How does a binder grip a patch of β-strands and loops where greasy side chains lie among polar and charged ones? It has to cover the valines, leucine and phenylalanine without stranding a charge or an exposed piece of backbone. That is the problem posed by this site on the ATP synthase epsilon chain from Negativicutes, and the binder is a nanobody. Every structure and outcome here is computed, not measured.

Target sequence: MATIKLEIVSPDKVVYSADIDMLIVRSTDGELGILPHHAPLVTGLVPHAMRVKMEGTEKLVAVGGGFMEVQPEKISVLASVAELPEDIDADRAP

Starting nanobody, numbered sequentially along the chain: DVQLVESGGGLVQPGGSLRLSCAASESIVGINIMAWYRQGPGEQRELVAVIFARGRIGYADSVKGRFTISRDNAKNMVYLLMSNLRPEDTAVYYCNRGYGGPWGQGTQVTVSS

Co-folded model of the target and the binder:
């Protein structure tokens, strides 16, 4: 089975880049699952934790909104803010 | 490193129009994502519009129907045409590439009667 390249970027950096088995996102029109060779699309993303599946594991990447472009072999995500959930779990400073 | 320079901002009355420009120091042909953001006083930076290399475009709901993003690969330019401007569009507007690029200086847009 093929993988699909995922690249999640913010203006400052590449937040996440890997070959993955599946991406699950929440778009403005609802939840989408993206597999390799998915038909081309562009959609807006609401704030949520994206689910990145690969080799029997799942990684979460929080995004504060953005846009996603899907091509058959590549997913590109532009996020205003993106971070890994372990980085989010720092207690809020008073 | 590509440098991005925003220009075209200014003071405009409600209902007016402005065209913002984003000049890139290098070719943008290979840059998949170009976007405009804005930041109002005391606010978080907000994604306004995106244009992908294949010409697909996304707009924030707050500007849809009023703003138009475009790119001119031959001139290494990205534009934001703003029409029917409202006071809530007042912000510093920033152009950015989607991959690892730094923020530019921005261009101030002020909509006031």
């Amino acid at each position: 089975m093929a993988t699909i390249k995922l690249e999640i970027v913010s203006p400052d950096k590449v937040v996440y880049s890997a070959d993955i088995d599946m991406l699950i996102v929440r778009s403005t029109d609802g939840e989408l699952g993206i597999l390799p060779h998915h038909a081309p699309l562009v959609t807006g993303l609401v704030p949520h934790a994206m689910r990145v599946k690969m080799e029997g594991t799942e990684k979460l990447v929080a995004v504060g909104g953005g846009f996603m472009e899907v091509q058959p072999e590549k997913i590109s995500v532009l996020a205003s803010v993106a971070e890994l959930p372990e980085d989010i779990d720092a207690d809020r400073a008073p | 490193d590509v440098q991005l320079v925003e220009s075209g901002g200014g003071l405009v009355q409600p209902g007016g129009s402005l065209r913002l420009s984003c000049a890139a120091s290098e070719s943008i042909v290979g840059i998949n994502i170009m976007a405009w953001y804005r930041q109002g006083p005391g606010e978080q930076r907000e994604l306004v519009a995106v244009i992908f290399a294949r010409g697909r475009i996304g707009y924030a709901d707050s500007v849809k129907g009023r703003f138009t993003i475009s790119r001119d690969n031959a001139k290494n330019m990205v534009y934001l045409l703003m029409s029917n401007l409202r006071p809530e569009d007042t912000a510093v507007y920033y152009c950015n590439r989607g991959y690892g690029g730094p923020w530019g200086q921005g261009t101030q847009v002020t909509v006031s009667s």

At the start, binder Ile33, Leu47 and Val50 gather around target Leu78, the latter two also meeting Phe67. In the binder's CDR2 loop, Phe52, Arg54 and Arg56 cover target Pro40, Val42, Glu69 and Gln71. Binder Asn32 hydrogen-bonds to target Ser76, Tyr37 and Trp103 rest on target Pro11, and Tyr99 in CDR3 lies against target Val9 and Val14.

Each trial swaps a few binder residues in the best design so far and is judged against it.

## Trial 1: positions 58 and 99

p.Gly58Val + p.Tyr99Lys gives a predicted loss. Gly58, in CDR2, only grazed target Phe67, while Tyr99 covered two target valines. The variant has no reliable pose, so its contacts are unknown. Valine may crowd the interface, or lysine's charge may suit the valines poorly.

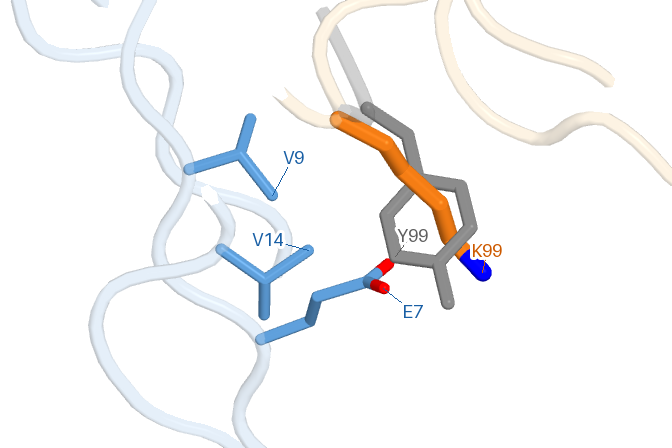
p.Tyr99Lys near target Val9 and Val14, with the old side chain gray, the new one orange and target residues blue. These views use one predicted model apiece and draw its polar contacts as dashes; the text goes by what most predictions agree on, which may be fewer bonds.

## Trial 2: positions 32 and 54

With p.Asn32Thr + p.Arg54Leu, the nanobody is less likely to bind, by the model, and cannot be placed confidently. Threonine in CDR1 may be too short to reproduce Asn32's hydrogen bond to target Ser76. Leucine also puts pure hydrocarbon where Arg54 met the polar target Gln71.

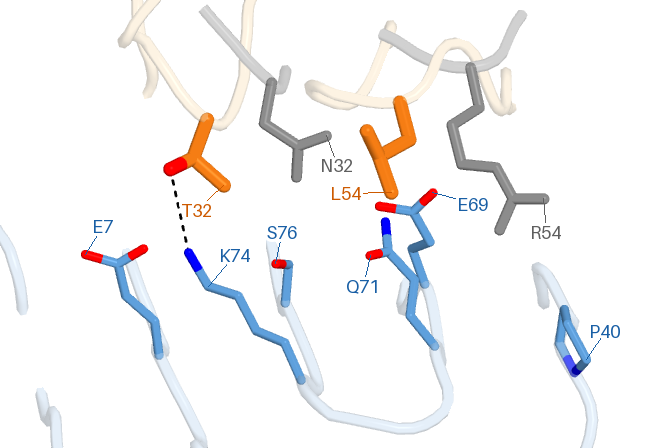
p.Asn32Thr + p.Arg54Leu with target Glu69, Gln71 and Ser76.

## Trial 3: positions 54, 96 and 100

p.Arg54Phe + p.Asn96Ile + p.Gly100Arg is a predicted loss. In CDR3, Asn96 brushed target Pro11 and Gly100 skimmed the target's Ser10 to Lys13 turn. No dependable pose emerges. Arginine may be too bulky beside that turn, and position 54 again turns greasy in polar surroundings.

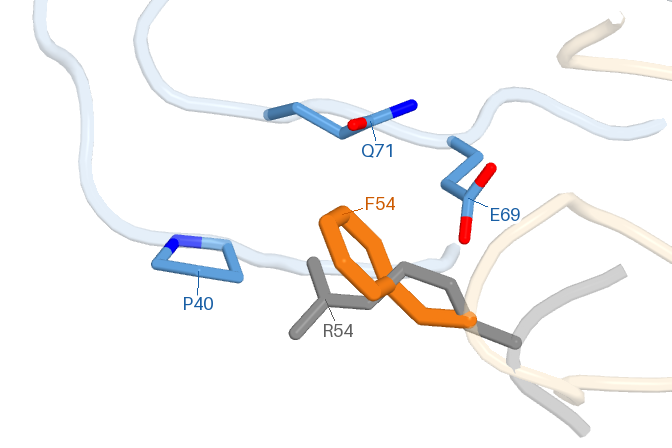
p.Arg54Phe beside target Pro40, Glu69 and Gln71.

## Trial 4: positions 52 and 96

The model rates p.Phe52Arg + p.Asn96Trp less likely to bind, and leaves its position uncertain. Phe52's ring lay across target Val42 and Glu69. Arginine could in principle pair with the glutamate, but may cover the valine poorly, and tryptophan may be too large near target Pro11.

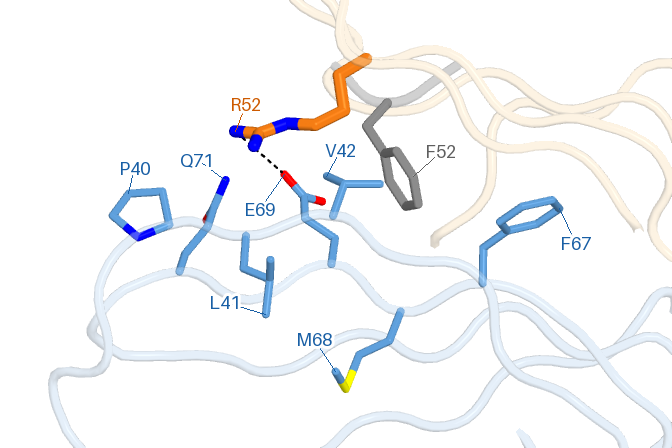
p.Phe52Arg with target Val42, Phe67 and Glu69.

## Trial 5: positions 54 and 57

p.Arg54Ser + p.Ile57Thr brings a large predicted gain, and both swaps are carried forward. Where Arg54 leaned on target Gln71, Ser54 hydrogen-bonds to target Glu69. Thr57 lightly touches target Val42, whereas isoleucine had no steady partner.

Binder Phe52 now reaches target Ser76 too, and Arg56 forms a salt bridge with Glu69. A small hydroxyl plausibly lets CDR2 settle around the carboxylate, though the two swaps are not tested separately.

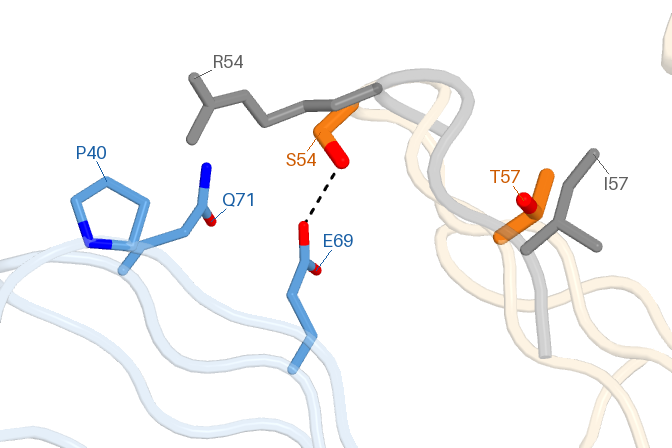
p.Arg54Ser + p.Ile57Thr near target Pro40, Glu69 and Gln71.

## Trial 6: positions 54 and 56

A large predicted loss follows p.Ser54Gly + p.Arg56Pro, with no trustworthy pose. Together the swaps remove the hydroxyl and the positive charge that engaged target Glu69. Proline also restricts the backbone and could distort CDR2.

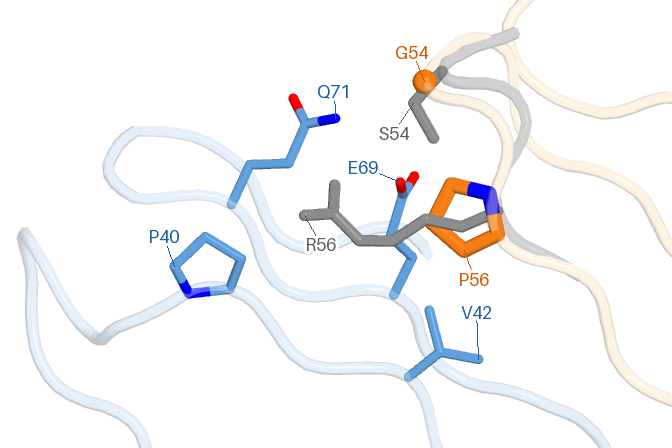
p.Ser54Gly + p.Arg56Pro with target Val42 and Glu69.

## Trial 7: positions 58 and 101

p.Gly58Arg + p.Gly101Asn makes binding less likely, by the model. Arg58 presses on target Val42, Thr43 and Phe67, far more contact than glycine made, and Asn101 skims target Pro11 as before. Binder Tyr99 trades its contact with target Lys13 for packing and a hydrogen bond with Glu7.

The contacts do not explain the loss, though placing a charge against a largely nonpolar surface may be costly.

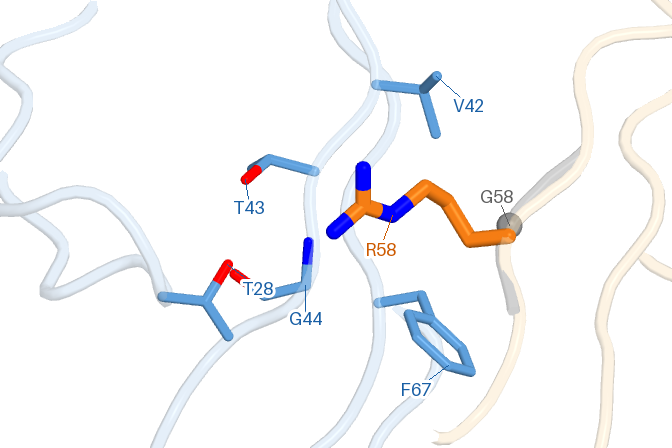
p.Gly58Arg with target Val42, Thr43 and Phe67.

## Trial 8: positions 56, 59 and 99

p.Arg56Lys + p.Tyr59Asn + p.Tyr99Phe comes out as a predicted loss. Phe99 keeps tyrosine's contacts with target Val9, Lys13 and Val14, and position 59 still just brushes target Phe67.

Lys56 holds on to target Val42 but loses the Glu69 salt bridge, and binder Phe52 slips off target Ser76. Charge alone seems insufficient: arginine's reach and forked tip may matter.

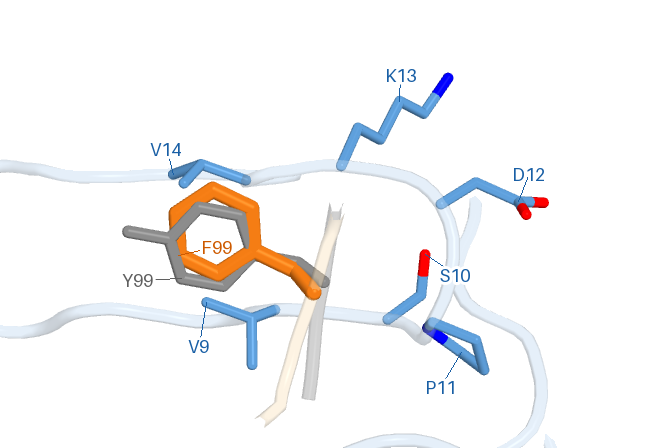
p.Tyr99Phe with target Val9, Lys13 and Val14.

## Trial 9: positions 33, 56 and 100

By the model, p.Ile33Val + p.Arg56Gln + p.Gly100Ala is much less likely to bind. Valine, one carbon shorter, scarcely reaches target Leu78. Neutral Gln56 keeps target Val42 but gives up the salt bridge. Ala100 preserves glycine's backbone hydrogen bond to target Pro11, so the other two swaps are the more visible suspects.

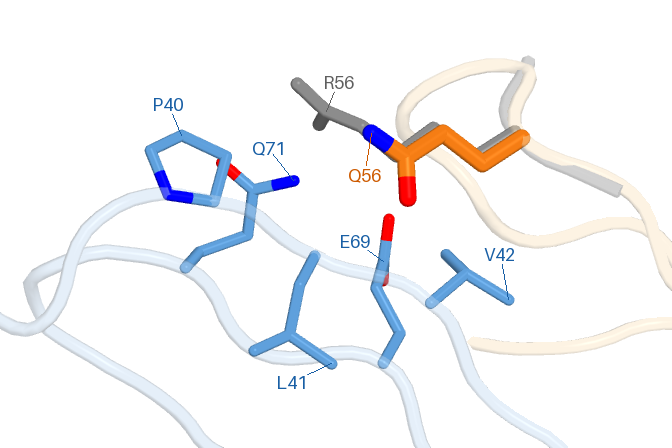
p.Arg56Gln with target Val42 and Glu69.

## Trial 10: positions 52 and 99

p.Phe52Leu + p.Tyr99Lys produces a large predicted loss, and the model finds no convincing pose. Two aromatic rings go at once. Leucine stays hydrophobic but may lack the flat face that spanned target Val42, Glu69 and Ser76, while Lys99 could repel target Lys13.

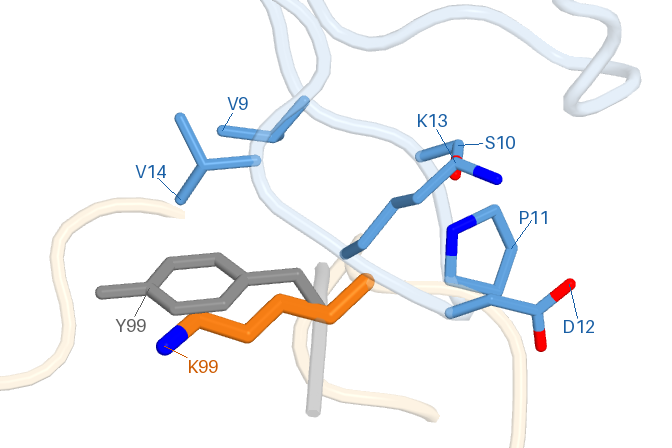
p.Tyr99Lys laid onto the earlier design's pose, near target Val9, Lys13 and Val14.

## Trial 11: positions 52 and 59

For p.Phe52His + p.Tyr59Ile, the result is a predicted loss. His52 still covers target Val42 and Glu69 and adds a hydrogen bond to the latter, while Ile59 loses touch with the target.

The whole binder shifts. Its Arg45 and Trp103 gain contacts with target Pro11, and its Leu47 a backbone hydrogen bond to target Ser80. But binder Asn32 and Ser54 lose their hydrogen bonds, and Val50 leaves target Leu78. The new bonds apparently do not repay the old ones.

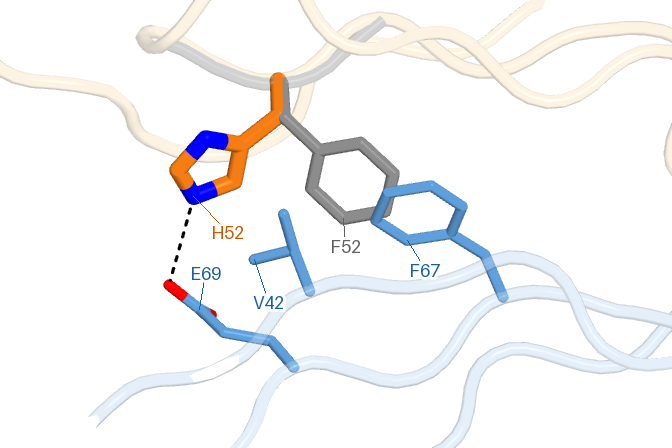
p.Phe52His with target Val42, Phe67 and Glu69, the old binder laid onto the new pose.

## Trial 12: positions 52 and 99

p.Phe52Lys + p.Tyr99Trp leaves the design far less likely to bind, by the model, and without a settled pose. A flexible, charged chain may replace Phe52's ring poorly over target Val42. Tryptophan may also overfill the space beside target Val9 and Val14.

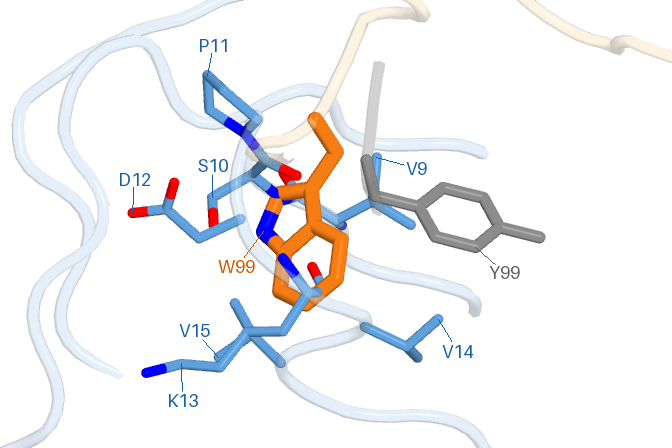
p.Tyr99Trp laid onto the earlier design's pose, near target Val9, Lys13 and Val14.

## Trial 13: positions 54, 56 and 99

The combination p.Ser54Arg + p.Arg56Leu + p.Tyr99Phe is a large predicted loss, with no reliable placement. Phe99 kept its contacts in trial 8, so suspicion falls on CDR2, where both partners of target Glu69 are replaced. An arginine at 54 does not appear to stand in for the one at 56.

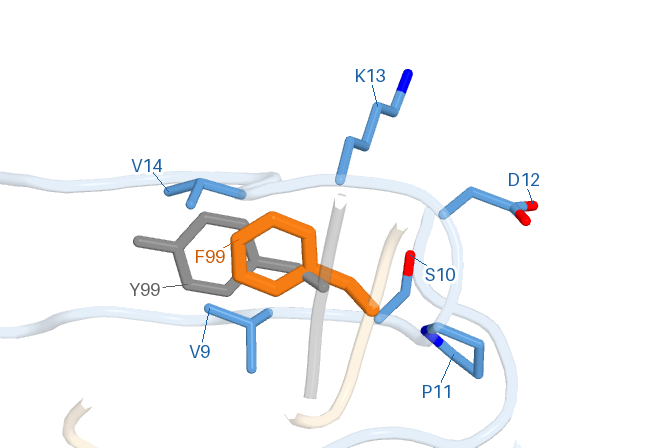
p.Tyr99Phe beside target Val9, Lys13 and Val14.

## Trial 14: positions 34, 53 and 99

p.Met34Leu + p.Ala53Ser + p.Tyr99Gly yields a predicted gain, and all three swaps are kept. Positions 34 in CDR1 and 53 in CDR2 make no steady target contact before or after.

Gly99 gives up tyrosine's packing on target Val9, Lys13 and Val14, and forms a backbone-to-backbone hydrogen bond with target Ser10. Removing the ring may let CDR3 approach the strand, although the other swaps could help by shaping the loops.

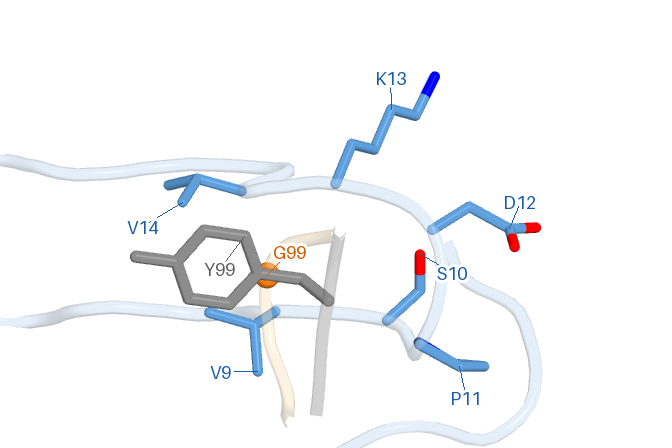
p.Tyr99Gly with target Val9, Ser10, Lys13 and Val14.

## Trial 15: positions 59 and 99

p.Tyr59His + p.Gly99Ala leaves predicted binding essentially unchanged, and neither swap is kept. His59 grazes target Phe67 as tyrosine did. Ala99 retains the bond to target Ser10 and adds packing on Val9, while binder Gly100 gains a backbone bond to target Asp12. Position 99 seems to have room for a methyl group, but the extra contacts bring no clear benefit.

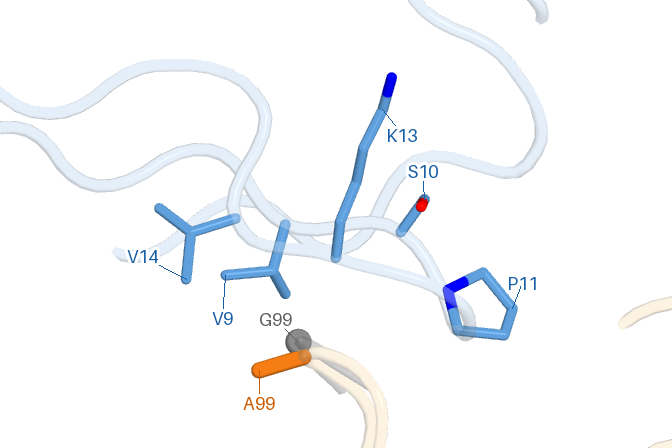
p.Gly99Ala with target Val9 and Ser10.

## Trial 16: positions 58 and 100

With p.Gly58Leu + p.Gly100Leu comes a large predicted loss, and the pose becomes uncertain. Gly58 sat by target Val42 and Phe67, and Gly100 bonded through its backbone to target Pro11. Leucine at either spot could hold the two surfaces apart.

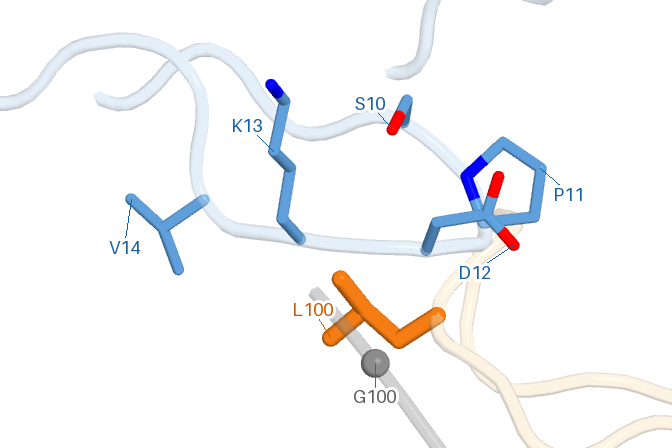
p.Gly100Leu laid onto the earlier design's pose, near target Ser10, Pro11 and Asp12.

## Trial 17: positions 57 and 96

p.Thr57Phe + p.Asn96Ile is more likely to bind, by the model, and both swaps are carried forward. Phe57 only brushes target Val42, like threonine before it. Ile96 turns a glancing contact into real packing on target Pro11, whose nonpolar ring suits a hydrocarbon partner.

That is the likelier source of the gain. Ile96 also appeared in trial 3, where its companions or the different background may have masked any benefit.

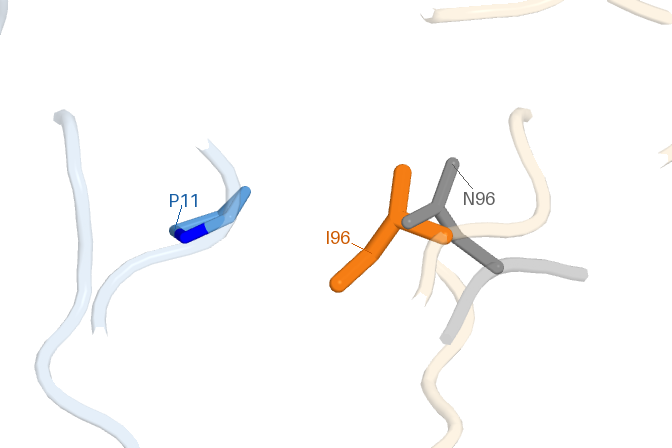
p.Asn96Ile beside target Pro11.

## Trial 18: positions 32 and 33

p.Asn32Phe + p.Ile33Lys ends in a large predicted loss. Phe32 forfeits the hydrogen bond to target Ser76 and finds no steady replacement. Lys33 lies against target Val9 and Leu78, probably an uncomfortable place for a charge. Binder Arg56 also loses its salt bridge with target Glu69.

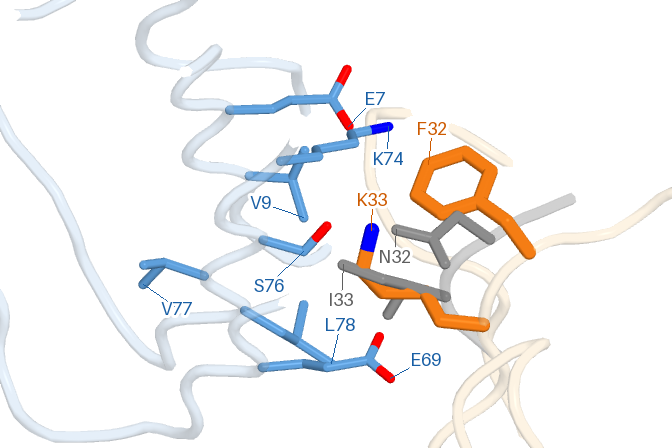
p.Asn32Phe + p.Ile33Lys with target Val9, Ser76 and Leu78.

## What this target wants

The best design overall comes from trial 17, a large predicted gain over the start with a confidently modelled interface. Relative to the starting nanobody, it carries p.Met34Leu + p.Ala53Ser + p.Arg54Ser + p.Ile57Phe + p.Asn96Ile + p.Tyr99Gly.

Final sequence: DVQLVESGGGLVQPGGSLRLSCAASESIVGINILAWYRQGPGEQRELVAVIFSSGRFGYADSVKGRFTISRDNAKNMVYLLMSNLRPEDTAVYYCIRGGGGPWGQGTQVTVSS

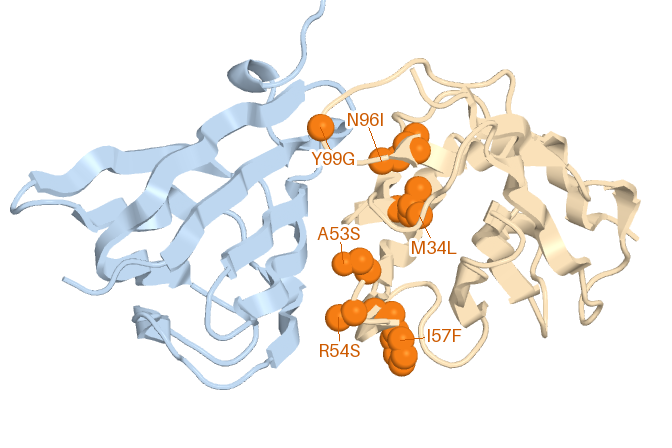
The final complex, with the target pale blue, the binder pale orange and side chains that differ from the start as orange spheres.

The predictions favor a hydrophobic center, with binder Ile33, Leu47 and Val50 over target Leu78 and Phe67, and binder Phe52 across target Val42. Beside it, they favor precise polar partners: binder Ser54 and Arg56 for target Glu69, and binder Asn32 for target Ser76.

At the target's Ser10 and Pro11, the model prefers a close backbone approach, with glycine or alanine at binder position 99 and glycine at 100. Binder Tyr37, Ile96 and Trp103 supply the nonpolar cover for Pro11.

Since swaps always came in groups, the warnings are inferences. The predictions argue against replacing binder Phe52 or Arg56, even conservatively, against bulk at positions 58 and 100, and against shortening or charging Ile33. They also discourage buying new contacts at the cost of the bonds to target Glu69 and Ser76.